Designing an antibody Fv against a Fibrobacter DUF4258 domain-containing protein

The site on this Fibrobacter DUF4258 domain-containing protein poses a mixed chemical problem. A loop carries a phenylalanine between two aspartates, while the neighboring strands combine hydrophobic side chains with charged ones. A binder has to cover the nonpolar surface while compensating any charges it takes out of water.

Target sequence: MNIKISEHAKQRMDERGVSEEQVRNFFDSNEPISYWKISDFDNSVILVDTVFDGCKFRLVYNALTDTLITLFPRR

Starting Fv: VH: QITLKESGPTLVKPTQTLTLTCTVSGFERSKNAIHWIRQPPGKALEWLGVIKRNGILYYNAAFMSRLTITKDNSKNQVVLTMNNMDPVDTATYYCARFSIHVQAIDYWGQGTLVTVSS VL: DIQMTQSPSSLSASVGDRVTITCKASQDIRDFLAWYQQKPGKAPKLLIYDTYNRHTGVPDRFSGSGYGTDFTFTISSLQPEDIATYFCQQYGQRPRTFGQGTKLEIK

All structures and binding outcomes here are computed, and none has been measured. Binder residues are marked HC for the heavy chain or LC for the light chain, and unmarked residues belong to the target. Numbering is sequential along each chain.

The first mutant combines HC K52Y, HC N54H, HC F98H and LC R30W. The three HC residues grip the target loop from S39 to N43, while LC R30 pairs with D49. Predicted affinity decreases sharply, and the starting Fv remains the working design. No reliable complex emerges, so the contacts cannot explain the loss, although removing two positive charges near aspartates is a plausible cause.

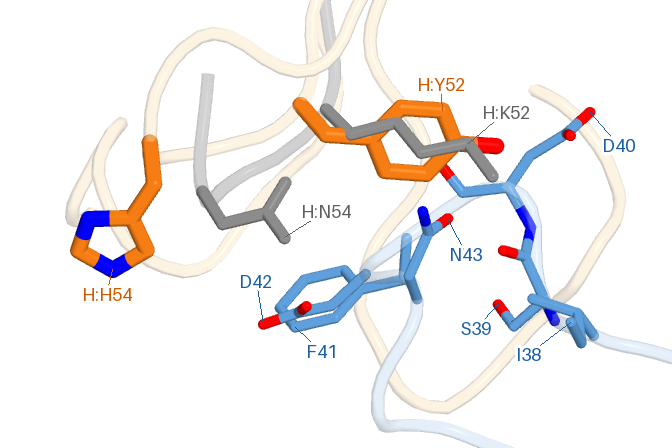
HC K52Y and HC N54H are overlaid on the earlier pose beside target I38 to N43, with old side chains gray, new ones orange and target residues blue. In every panel, a dashed line is a polar contact in that particular model; the description keeps to bonds found in a majority of the models.

Next come HC N54D, HC I100V and HC H101Y. The asparagine hydrogen-bonds to D42, the isoleucine touches F41, V45 and I69, and the histidine hydrogen-bonds to H8. The calculation strongly favors this mutant, which becomes the working design. HC Y101 lies across H8, I69 and T70, HC V100 keeps F41 and I69, and HC D54 bonds to the N43 backbone despite sitting near the like charge of D42. The tyrosine's broader coverage may drive the gain, but no replacement is tested alone.

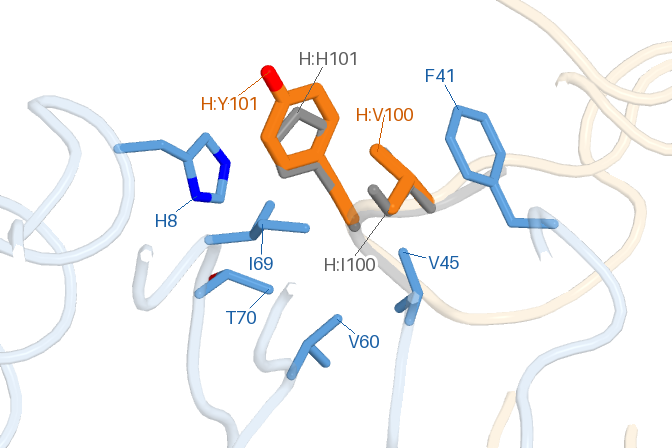
HC I100V and HC H101Y are shown with target H8, F41, V45, I69 and T70.

HC I56V and HC F98L shrink a residue touching N43 and a ring resting against D40 and F41. The pair is expected to reduce affinity and is dropped. Both new side chains keep the same partners, so the contacts offer no clear explanation. Leucine may fill the space beside F41 less well.

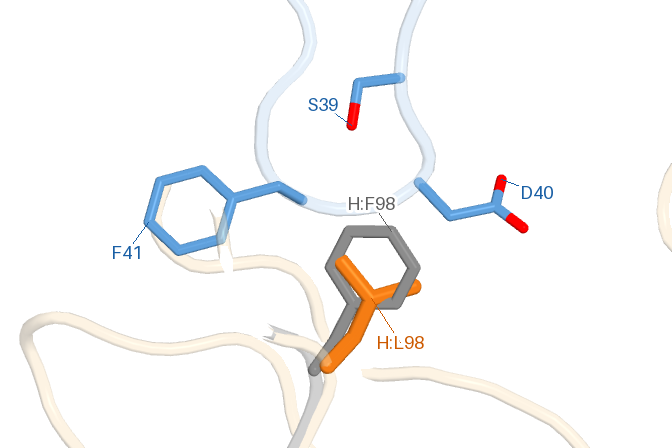
HC F98L is shown beside target S39, D40 and F41.

HC K31L changes a lysine that only grazes F41, and HC R53W changes an arginine that forms a backbone hydrogen bond with F41 and a salt bridge with D42. This mutant is strongly disfavored by the calculation. The leucine stays peripheral and the tryptophan finds no lasting partner, while HC K52 trades its bonds to S39 and N43 for a salt bridge with D42. The bulky ring probably unsettles the grip on the loop.

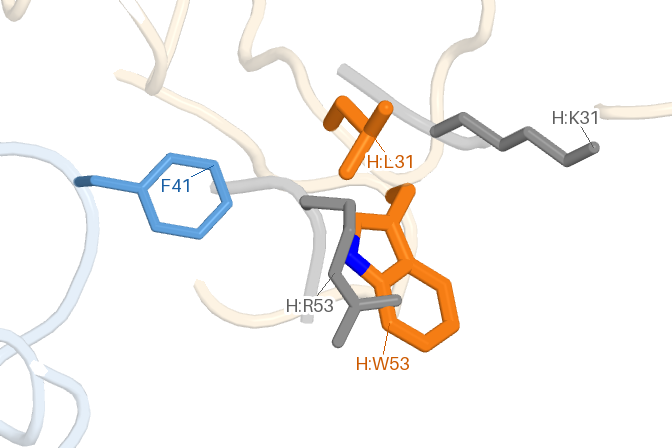
HC R53W and HC K31L appear near target F41, with the old binder overlaid on the new pose.

Another mutant joins HC R29L, HC N32A, HC I56V and HC Y58K. The arginine has no stable target contact, the asparagine and tyrosine brush F41 and N43 respectively, and the isoleucine rests on N43. Predicted affinity increases, and all four replacements enter the working design. HC V56 still meets N43 and no new contact appears, leaving the gain unexplained. Because valine is tolerated here, HC F98L is the likelier cause of the earlier loss.

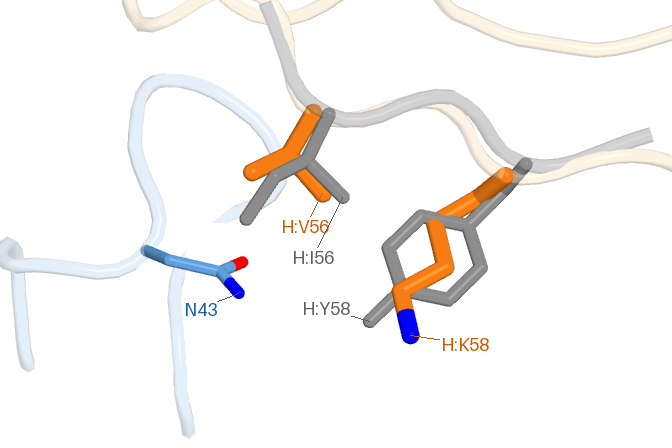
HC I56V and HC Y58K are shown near target N43.

HC R53Y and HC V56A replace the arginine paired with D42 and the valine against N43. A large decrease in predicted affinity follows, and neither is kept. The tyrosine preserves the backbone bond to F41 but cannot form the salt bridge, and the alanine scarcely reaches N43. This suggests that covering the loop does not substitute for matching its charge.

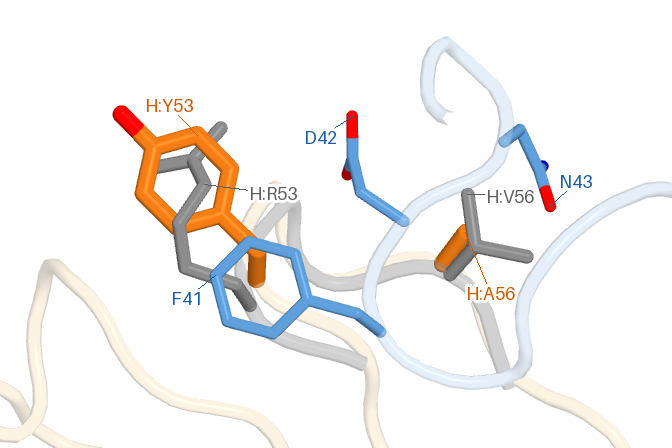
HC R53Y and HC V56A are shown with target F41, D42 and N43.

HC V100Y enlarges the valine against F41 and I69, while LC R30F replaces the arginine that touches Y35 and pairs with D49. Together they are expected to reduce affinity greatly. The tyrosine adds V45 and a hydrogen bond to N62, but HC Y101 loses T70, and the phenylalanine keeps only Y35. Crowding, the lost salt bridge or both may outweigh the added contacts.

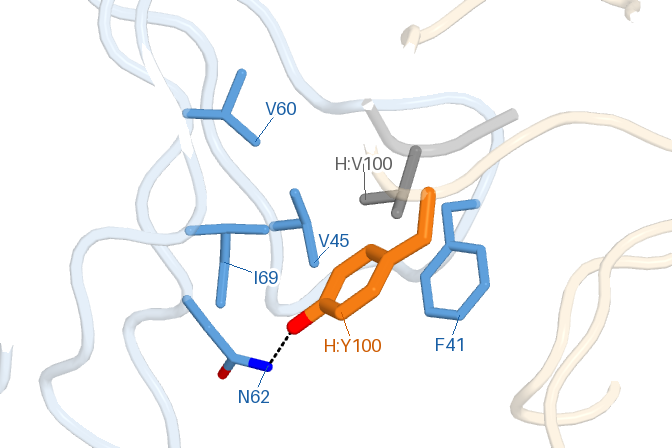
HC V100Y is shown among target F41, V45, N62 and I69.

The next set is HC V50K, HC Y101Q, LC F32Q and LC R94N. The valine skims D40 and the arginine pairs with it. The tyrosine covers H8, I69 and T70, and the phenylalanine covers Y35, K37 and R58. The calculation strongly disfavors the set. HC K50 supplies a salt bridge to D40 as LC N94 gives one up, and the glutamines hydrogen-bond to H8 and K37. Such bonds compete with water and probably cannot repay the loss of two aromatic surfaces.

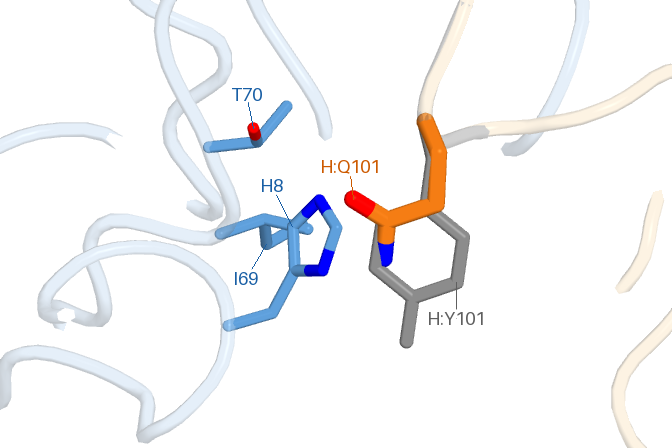
HC Y101Q is shown with target H8, I69 and T70.

HC A33G, HC R53K and LC D50S alter a methyl group against F41, the arginine paired with D42 and an aspartate paired with R58. Predicted affinity decreases steeply. The binding geometry is uncertain, so whether lysine alone could stand in for arginine remains open.

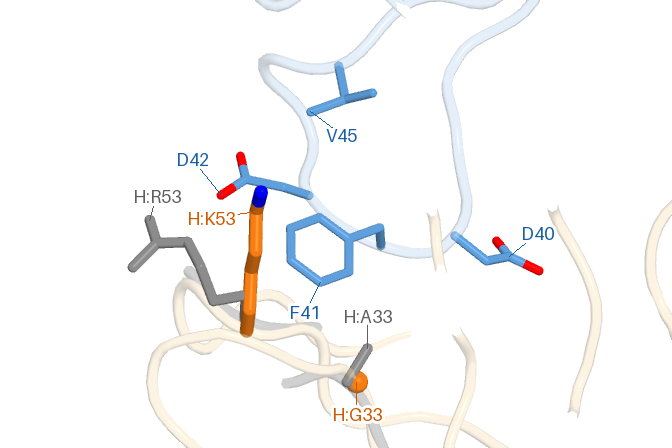
HC R53K and HC A33G are overlaid on the earlier pose near target D40, F41, D42 and V45.

HC V100W and LC R30V revisit the valine against F41 and I69 and the arginine paired with D49. The mutant is heavily disfavored by the calculation and cannot be placed reliably. As in the earlier mutant at these positions, added bulk and a lost charge are both suspects.

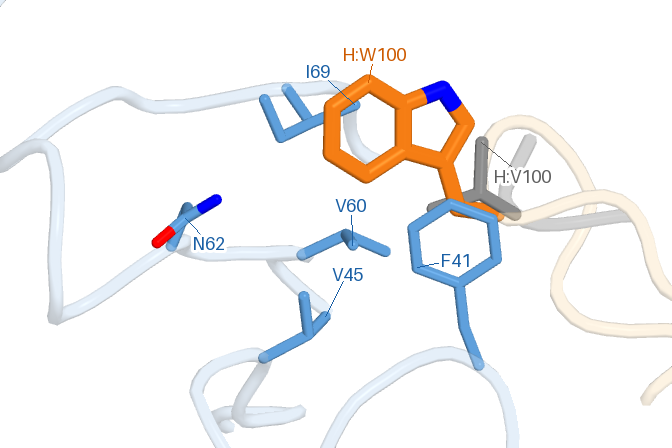
HC V100W is shown with target F41, V45, V60 and I69.

HC F98V removes the ring beside D40 and F41, and HC Q103A trims a glutamine that hydrogen-bonds to S39 and lies against L47, V60 and F72. These replacements are expected to reduce affinity substantially. There is no dependable structure, but both smaller residues could leave gaps in the interface.

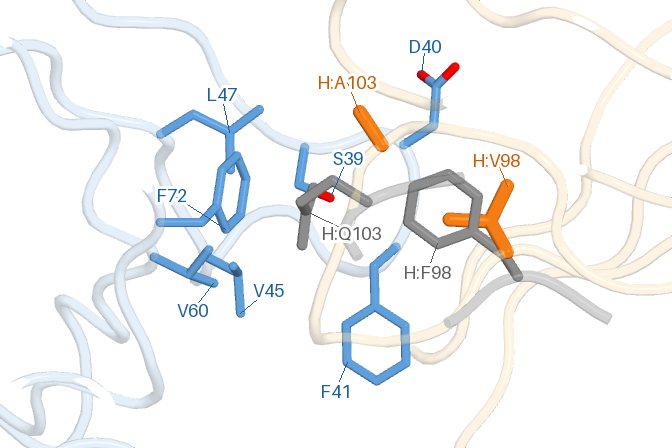
HC Q103A and HC F98V are shown with target S39, D40, F41, L47, V60 and F72.

HC V100M lengthens the side chain at F41 and I69, and LC D50I replaces the aspartate contacting R58 and F72. Predicted affinity decreases markedly, and the new contacts cannot be assigned. Leaving R58 beside a hydrocarbon may be costly, as may the methionine's length.

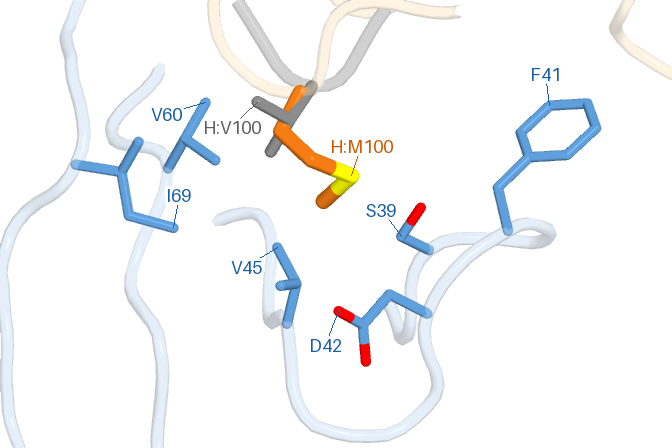
HC V100M is shown among target F41, V45, V60 and I69.

HC F98S, LC D50E and LC Y91F change the ring at D40 and F41, the aspartate paired with R58 and a tyrosine whose backbone bonds to K37. The calculation disfavors them by a wide margin and yields no trustworthy arrangement. The two LC replacements are conservative, which casts suspicion on the lost HC ring, though glutamate's extra length could also matter.

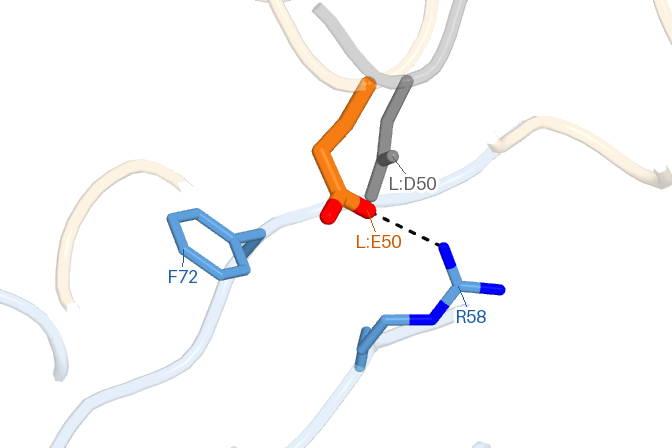
LC D50E is shown beside target R58 and F72.

LC N53H and LC Y91Q replace an asparagine now only fleetingly near F72 and P73 and the tyrosine bonded through its backbone to K37. The pair is expected to enhance affinity and joins the working design. The histidine rests on P73 and hydrogen-bonds to its backbone, the glutamine keeps the K37 bond, and LC D50 settles against R58. A closer fit at P73 is a plausible reason, although either replacement could contribute.

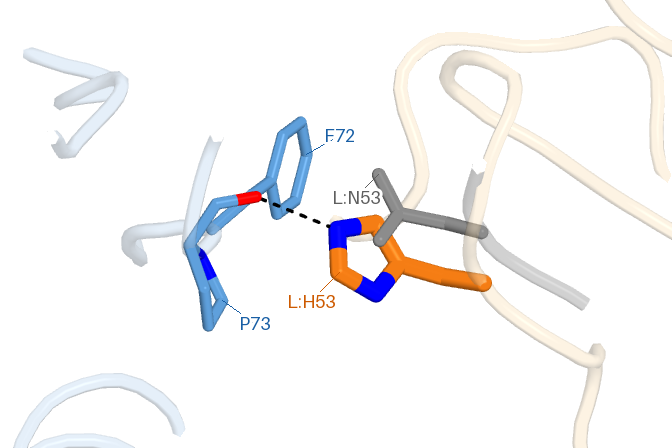
LC N53H is shown with target F72 and P73.

HC V56A, HC F98M, LC F32E and LC R96T come together. The valine touches N43, the HC phenylalanine meets D40 and F41, the LC phenylalanine spans Y35, K37 and R58, and the arginine pairs with D40. Predicted affinity decreases, so the working design stands. The methionine keeps its partners and the glutamate forms salt bridges with K37 and R58, but the alanine and threonine largely withdraw, and LC D31 loses its bridge to R58. The new ion pairs seem insufficient to offset these losses.

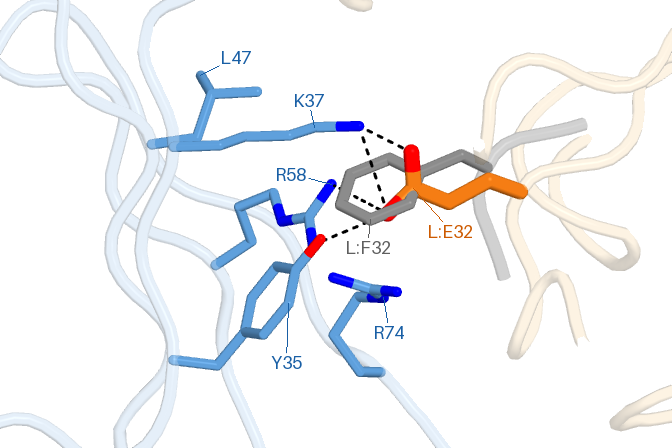
LC F32E is shown among target Y35, K37, L47, R58 and R74.

HC V56Q and HC Q103L replace the valine at N43 and the glutamine that bonds to S39 while touching L47, V60 and F72. This mutant is strongly disfavored by the calculation. HC Q56 gains a hydrogen bond to N43, while HC L103 keeps the hydrophobic contacts but loses the bond to S39. Leaving that serine without its partner may account for the loss.

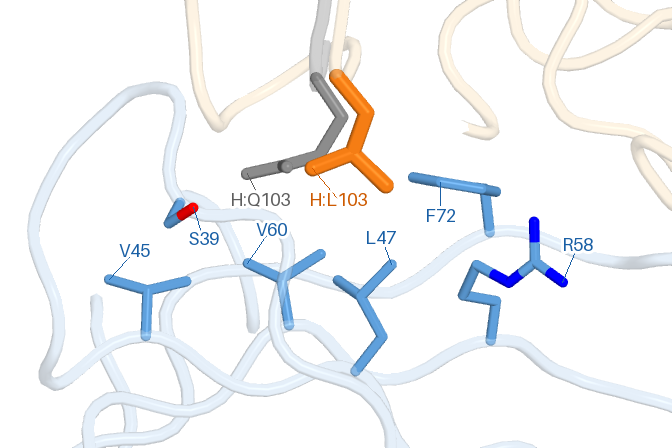
HC Q103L is shown with target S39, L47, V60 and F72.

The best design overall carries HC R29L, HC N32A, HC N54D, HC I56V, HC Y58K, HC I100V, HC H101Y, LC N53H and LC Y91Q. Its interface is modelled with confidence, and its predicted affinity is far above that of the starting Fv.

Final Fv: VH: QITLKESGPTLVKPTQTLTLTCTVSGFELSKAAIHWIRQPPGKALEWLGVIKRDGVLKYNAAFMSRLTITKDNSKNQVVLTMNNMDPVDTATYYCARFSVYVQAIDYWGQGTLVTVSS VL: DIQMTQSPSSLSASVGDRVTITCKASQDIRDFLAWYQQKPGKAPKLLIYDTYHRHTGVPDRFSGSGYGTDFTFTISSLQPEDIATYFCQQQGQRPRTFGQGTKLEIK

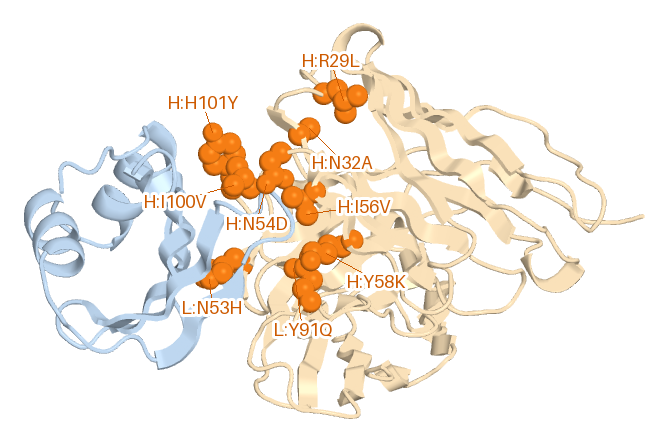
The final complex shows the target in pale blue and the binder in pale orange, with side chains that differ from the start as orange spheres.

The predictions favor a binder that surrounds the acidic loop with positive charge, using HC K52 along the loop, HC R53 at D42, and LC R94 and LC R96 at D40. Around F41 they favor small HC A33, aromatic HC F98 and compact HC V100. Across the strands, the preferred design places rings at HC Y101 and LC F32, with HC Q103 both covering hydrophobic residues and bonding to S39. LC R30 pairs with D49, LC D31 and LC D50 pair with R58, and LC H53 meets P73.

Because every mutant combines replacements, these preferences are inferences. The calculations argue against aromatics at HC 53, bulky side chains at HC 100, giving up the phenylalanine at HC 98 or the glutamine at HC 103, and trading established rings or salt bridges for new polar contacts.